Engineer: The target is a Mycobacterium polyketide synthase: MKSYDEIEAMLAEQVADRTGTPANEVDRTRRFDKLGLDSADAVRLVGELEDFVGRPLSAALPYNYPTIEQLARCIANGDD

The starting antibody Fv is: VH: QITLKESGPTLVKPTQTLTLTCTFSGFSLDELLEEVSWIRQPPGKALEWLASIFWADIKEYNPSLKSRLTVTKDTSKNQVVLTMTNMDPVDTATYYCARNRAGEDAYWGQGTLVTVSS VL: DIQMTQSPSSLSTSVGDRVTITCRASQDINNFLAWYQQKPGKAPKLLIYDADKLQSGVASRFSGSGSGTDFTFTISSLQPEDVATYFCQQHFNNTLTFGQGTKLEIK

Computed backbone of the complex, before any changes:
Amino acid sequence: MKSYDEIEAMLAEQVADRTGTPANEVDRTRRFDKLGLDSADAVRLVGELEDFVGRPLSAALPYNYPTIEQLARCIANGDD
Amino acid sequence: QITLKESGPTLVKPTQTLTLTCTFSGFSLDELLEEVSWIRQPPGKALEWLASIFWADIKEYNPSLKSRLTVTKDTSKNQVVLTMTNMDPVDTATYYCARNRAGEDAYWGQGTLVTVSS
Amino acid sequence: DIQMTQSPSSLSTSVGDRVTITCRASQDINNFLAWYQQKPGKAPKLLIYDADKLQSGVASRFSGSGSGTDFTFTISSLQPEDVATYFCQQHFNNTLTFGQGTKLEIK
């Protein structure tokens, strides 16, 4: 089972790769669309998260959990 | 400026299939976190969610109605289409389409009254 | 299936009074709760999103609070134009459920 900190760090790295921002500077509380991710980026992000946690996830998860913090907490708690 | 408008028949006979189109402007359903929902309201009653379609072409349906509903999108025309099969007089309602972006900036169409009767 | 139980079903009070309406969710919905105003023959108008955030262009006398299962909507000082039906709506897990509504009237 991946921890909140592990998931949060993984998501920050994925966002960093797409935005050119250092991972430690990625705002964990800012919505993905305001961080500059497009729809393809978000689908890829959920796909990478699926692989990381080893179970299927809905591609629409960012709708209810649109920030790194919210999404990581959802996955860590099994609230999806 | 975001606008949505529902179009389709206003009178449907029992057992027929209803097809409604939501035409919108001011956003594209391909943009991240965009969602269009269909909601109905029988006269004098509460709002009832029917279906949603999201930027990722993910669709969600009211589970009590799922077997009767199909939602699709045509992003080149800025349209979302709802199909509801086997209409019954209890389905008489005003049908709305509405746009959300992850809970923010909800906008609703004016609604269209659909009457189901012989 | 997330059920939203809204109360009261109707309320009659005076201009200038404080109005309080509540919604209870059948399960934890975090802060994924909105409040709408609907006048006869009109589409609902969003007032509050994410439980406590005021929609742009909405008067500051409207507010919301709560998280989890218990939510409150408040009009700090009722105005004549606030006569309407008010609904809560959840959007947890990409589903939507509406409260049955509260009809607000002025004495």

Analyst: All structures and binding outcomes here are computed, and none has been measured.

Engineer: Numbering each chain sequentially, with H: for heavy, L: for light and no prefix for the target, what does L:N93T in CDR-L3 do?

Analyst: It is predicted to bind worse than the start. L:N93 only grazes N64, and the variant cannot be placed reliably, so the contacts do not explain the loss.

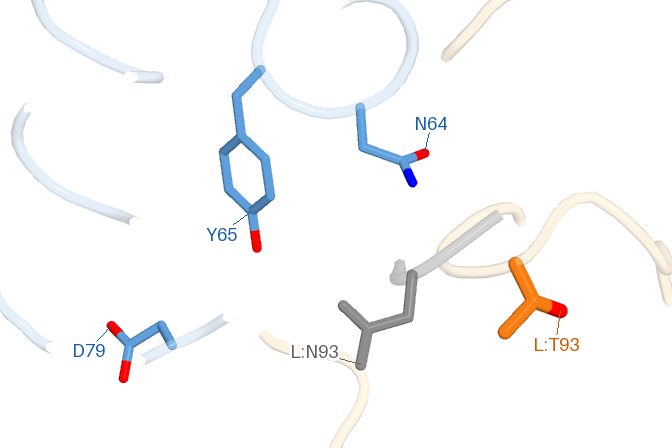
L:N93T near N64, Y65 and D79, with the old side chain gray, the new one orange and target residues blue. Here and below, any dashes link polar atoms that lie close in one sampled model; only those that persist from model to model count as bonds in the text.

Engineer: What about H:F54W+H:N100I+H:R101E, across CDR-H2 and CDR-H3?

Analyst: Predicted binding is worse, so the start remains the current lead. There, H:F54 rests against Y63, H:N100 brushes it, and H:R101 forms a salt bridge with D33. The variant's pose is uncertain. Glutamate might repel D33, but no swap can be blamed individually.

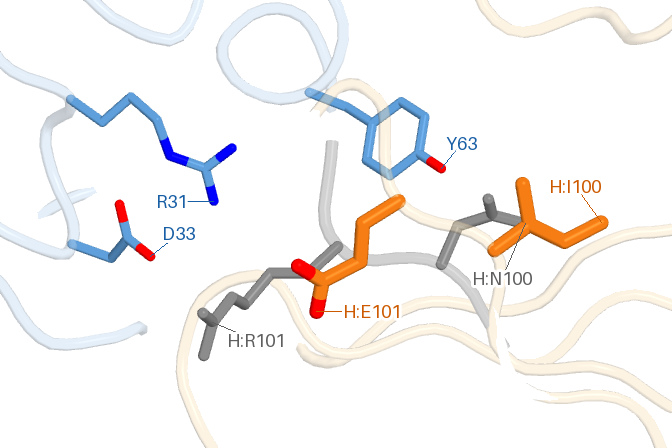
H:R101E and H:N100I laid onto the earlier pose, beside R31, D33 and Y63.

Engineer: And H:L32I in CDR-H1?

Analyst: This variant is predicted to bind worse. H:L32 nestles among target residues F32, D33, L37, D38, S39 and A42. Isoleucine yields no dependable pose; branching nearer the backbone may fit this patch poorly, despite similar hydrophobicity.

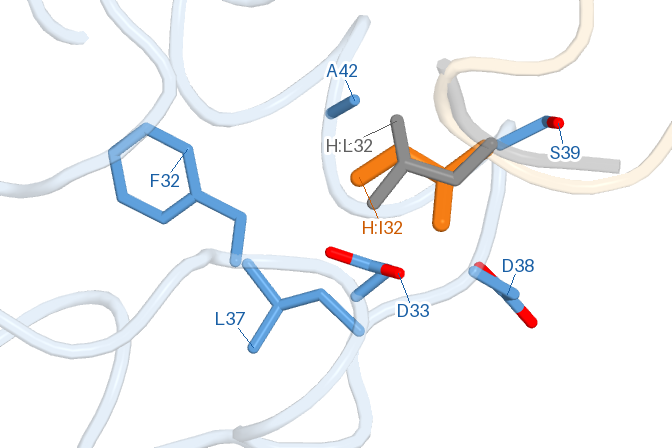
H:L32I among target residues F32, D33, L37, D38, S39 and A42.

Engineer: How does L:F92R in CDR-L3 fare?

Analyst: It is predicted to bind better and becomes the current lead. Phenylalanine hardly meets N64 and Y65, whereas arginine hydrogen-bonds to the D79 backbone, suggesting that a long hydrogen-bond donor makes better use of the position. Hydrogen bonds also appear between the H:N100 backbone and Y63, and between L:N94 and the A60 backbone.

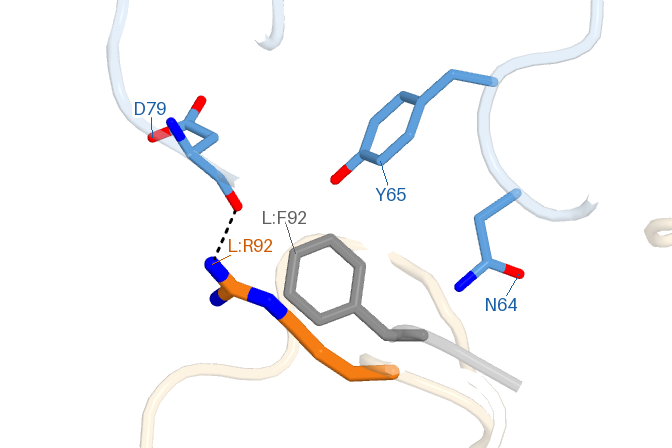
L:F92R with N64, Y65 and D79.

Engineer: What happens with H:L32H+H:A102M+L:R92L?

Analyst: The prediction is far worse binding, and the current lead stays. No trustworthy pose emerges. Histidine brings polarity to the patch around target F32 and L37, methionine adds bulk where H:A102 skims R31 and Y63, and leucine cannot make arginine's bond to D79. Any of these could contribute.

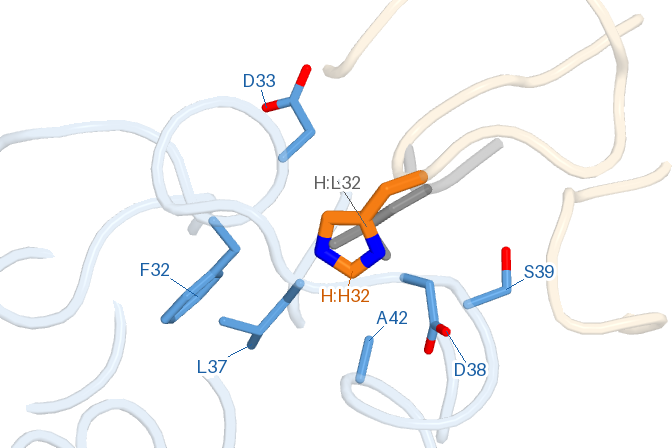
H:L32H overlaid on the earlier pose, with target residues F32, D33, L37, D38, S39 and A42.

Engineer: What does H:E35A in CDR-H1 do?

Analyst: Better binding is predicted, so this swap is carried forward. Both glutamate and alanine lie against Y63. Since the contact persists, the benefit plausibly comes from no longer burying a charge beside an aromatic ring.

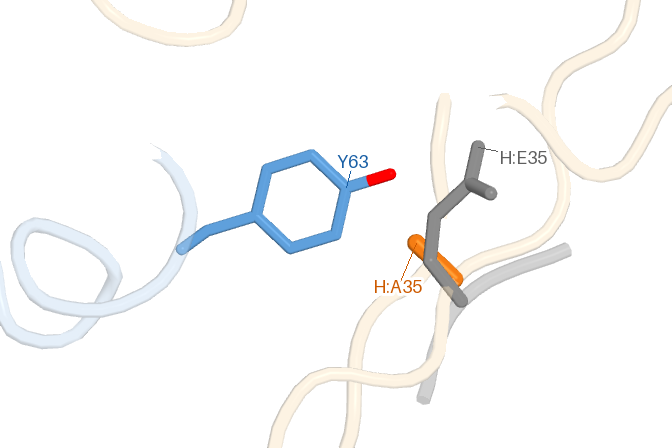
H:E35A beside Y63.

Engineer: And H:N100S in CDR-H3?

Analyst: Predicted binding is about the same, and asparagine stays. Both residues hydrogen-bond to Y63 through their backbone, which may be why this side-chain change matters little.

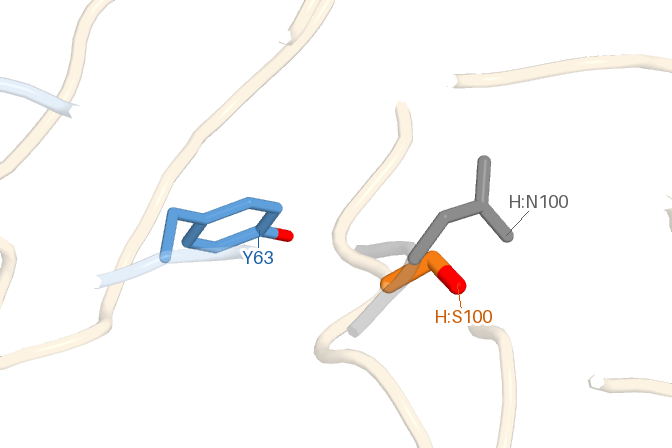
H:N100S next to Y63.

Engineer: How about L:F32S in CDR-L1?

Analyst: That is predicted to bind worse. The L:F32 ring lies against N64 and Y65, while serine keeps no consistent target contact. H:L33 picks up contact with D33, apparently too little to compensate.

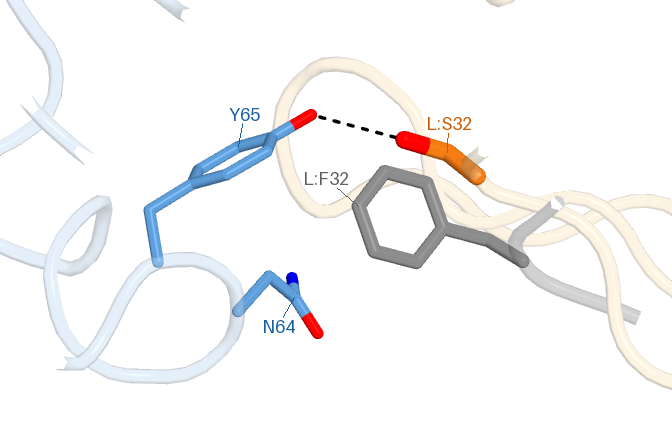
L:F32S with N64 and Y65.

Engineer: What comes of H:A35L+H:A56G+L:H91S?

Analyst: Together they are predicted to bind better, and all three enter the current lead. H:L35 keeps the Y63 contact with a larger nonpolar side chain. H:G56 in CDR-H2, like alanine, only grazes S39 and V43. L:S91 in CDR-L3 keeps the backbone hydrogen bond to N64 but lacks histidine's side-chain bond.

Elsewhere, H:L33 gains packing against D33 and H:A102 against Y63, while the hydrogen bonds from H:N100 to Y63 and L:N94 to N64 disappear. Snugger packing around Y63 could explain the gain, but no variant separates the three swaps.

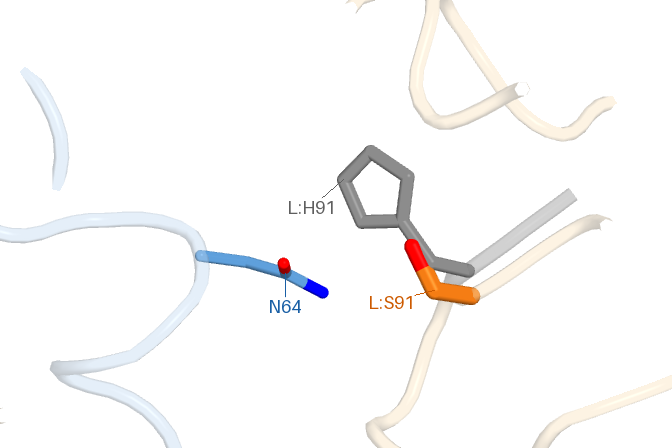
L:H91S beside N64.

Engineer: And H:L32F+L:R92Y+L:N94G?

Analyst: This combination is predicted to bind worse than the current lead. H:F32 occupies much of leucine's patch, trading D38 for P62, and L:Y92 still bonds to the D79 backbone. L:G94 gives up asparagine's packing and hydrogen bond at A60, merely brushing Y63 and N64. H:D30 and H:N100 gain backbone hydrogen bonds, but H:E104 comes near the like-charged D33. That repulsion or the lost A60 contact may matter, though the cause is not isolated.

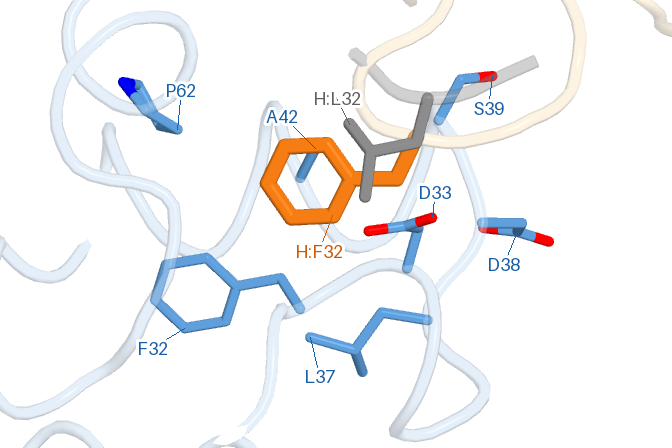
H:L32F among target residues F32, D33, L37, D38, S39, A42 and P62.

Engineer: What about H:A102E in CDR-H3?

Analyst: Binding is predicted to be worse. Glutamate still touches Y63 but loses alanine's backbone hydrogen bond to R31. The contact of H:L33 with P66 and the bond from L:N94 to A60 also go. A larger, charged residue here seems to unsettle other parts of the interface.

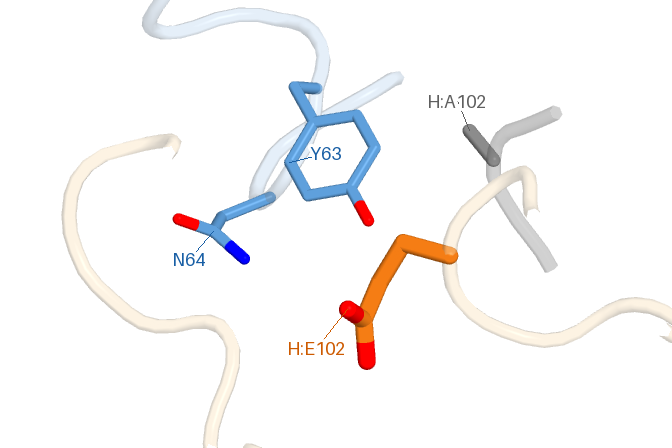
H:A102E near Y63 and N64.

Engineer: How does L:F32R compare?

Analyst: It is predicted to bind worse. Arginine contacts N64 and hydrogen-bonds to its backbone, but loses the ring's contact with Y65. New contacts from L:R92 to D79 and L:N94 to N64 do not make up for the swap. Alongside the serine variant, this suggests that covering both N64 and Y65 matters more than adding a hydrogen bond.

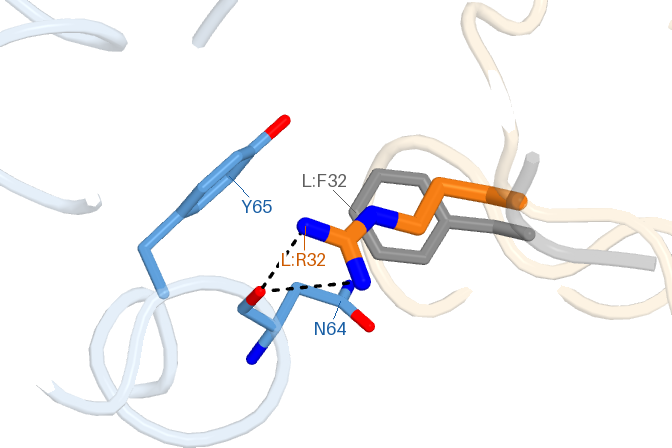
L:F32R beside N64 and Y65.

Engineer: And H:E104Y in CDR-H3?

Analyst: Far worse binding is predicted. H:E104 forms a salt bridge with R31. Tyrosine lies against R31 and hydrogen-bonds to it, but offers no negative charge. The pose shifts, with H:L33 leaving P66 and H:A102 leaving Y63, so the charge pair probably helps hold the antibody in position.

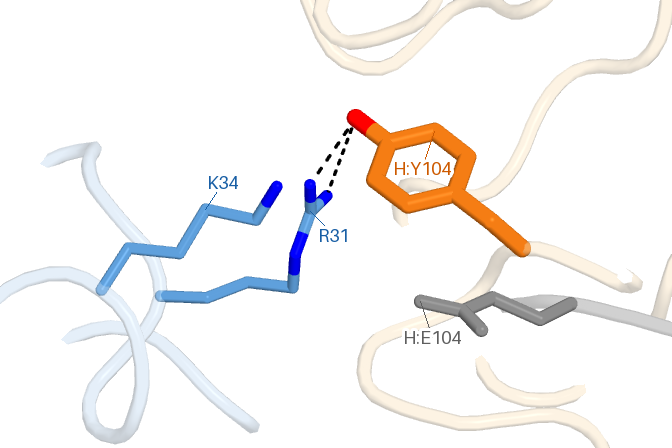
H:E104Y with R31 and K34.

Engineer: What does H:F54R in CDR-H2 do?

Analyst: This variant is predicted to bind far worse. H:F54 presses against A60 and Y63, and with arginine the complex cannot be modeled reliably. A flexible, charged side chain is probably a poor substitute for a ring on that largely nonpolar surface.

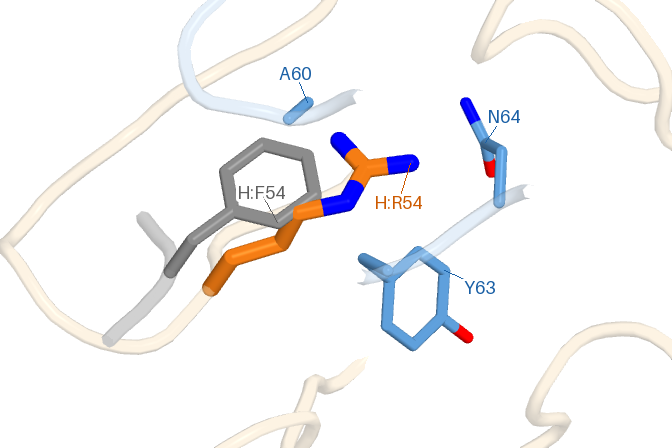
H:F54R near A60, Y63 and N64.

Engineer: How about H:I58Q+L:F32I+L:N94S?

Analyst: Predicted binding is far worse. H:Q58 in CDR-H2 keeps isoleucine's contact with A59, but L:I32 reaches only N64, losing Y65. L:S94 loses the hydrogen bond to A60 and only skims A60 and N64. Both losses echo earlier variants, although each swap's share is unknown.

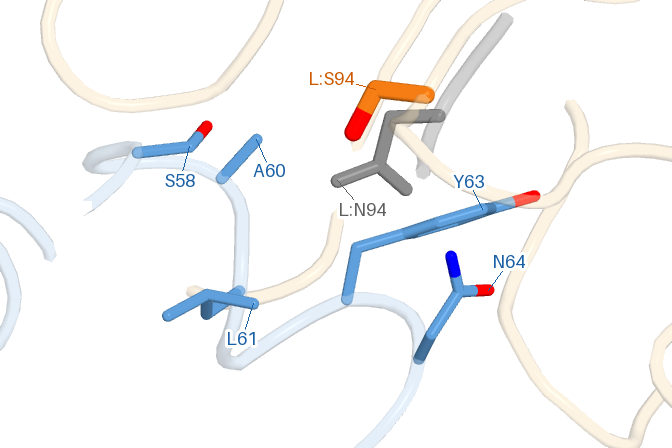
L:N94S with S58, A60, L61, Y63 and N64.

Engineer: And H:L32F+H:L33V+H:I58W?

Analyst: These swaps together are predicted to bind far worse. In the current lead, H:L32 fills the patch around L37, H:L33 spans R31, D33, P62 and P66, and H:I58 meets A59. The larger rings might crowd the surface and valine might fall short, but without a reliable pose that remains conjecture.

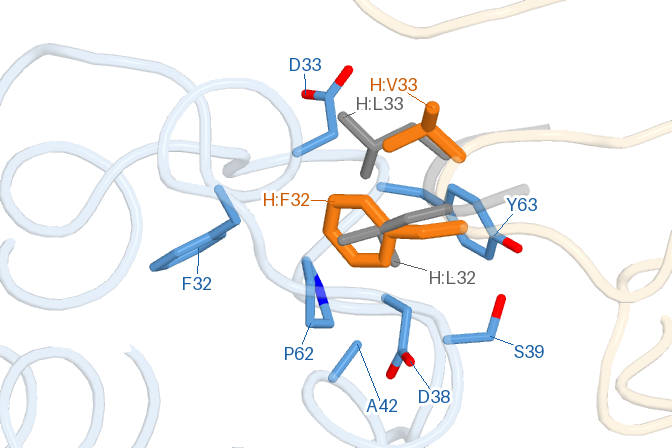
H:L32F and H:L33V with target residues F32, D33, D38, S39, A42, P62 and Y63.

Engineer: Which design comes out best overall?

Analyst: The one carrying H:E35L+H:A56G+L:H91S+L:F92R. It is predicted to bind far better than the start, with a confidently modeled interface. Its sequence is: VH: QITLKESGPTLVKPTQTLTLTCTFSGFSLDELLELVSWIRQPPGKALEWLASIFWGDIKEYNPSLKSRLTVTKDTSKNQVVLTMTNMDPVDTATYYCARNRAGEDAYWGQGTLVTVSS VL: DIQMTQSPSSLSTSVGDRVTITCRASQDINNFLAWYQQKPGKAPKLLIYDADKLQSGVASRFSGSGSGTDFTFTISSLQPEDVATYFCQQSRNNTLTFGQGTKLEIK

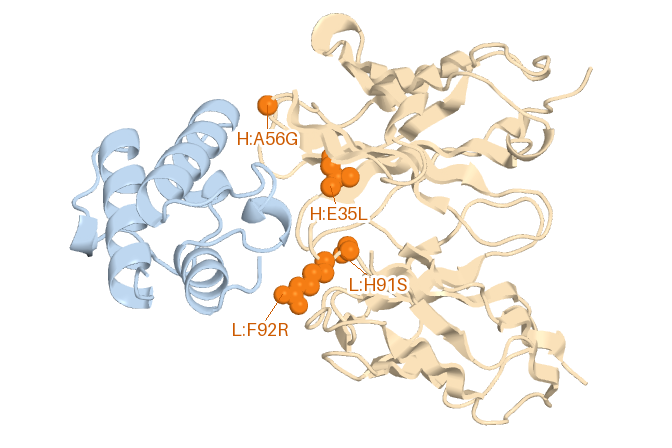
The whole final complex, with the target pale blue, the binder pale orange and side chains that differ from the start as orange spheres.

Engineer: So what does this target want from a binder?

Analyst: The predictions favor nonpolar side chains around Y63, supplied by H:L35, H:F54, H:W55 and the small H:A102. They also favor leucine at H:32 against target F32, L37 and A42, with H:L33 reaching P62 and P66, and a ring at L:32 covering N64 and Y65.

Polar contacts complete the modeled site. H:E104 pairs with R31 and H:R101 with D33, while L:R92 and L:N94 hydrogen-bond to the backbones of D79 and A60, and the L:S91 backbone bonds to N64.

The predictions argue against glutamate at H:35 or H:102 and arginine at H:54, all of which put charge beside Y63. They also disfavor reshaping H:L32, removing the L:F32 ring, or giving up the negative charge that faces R31.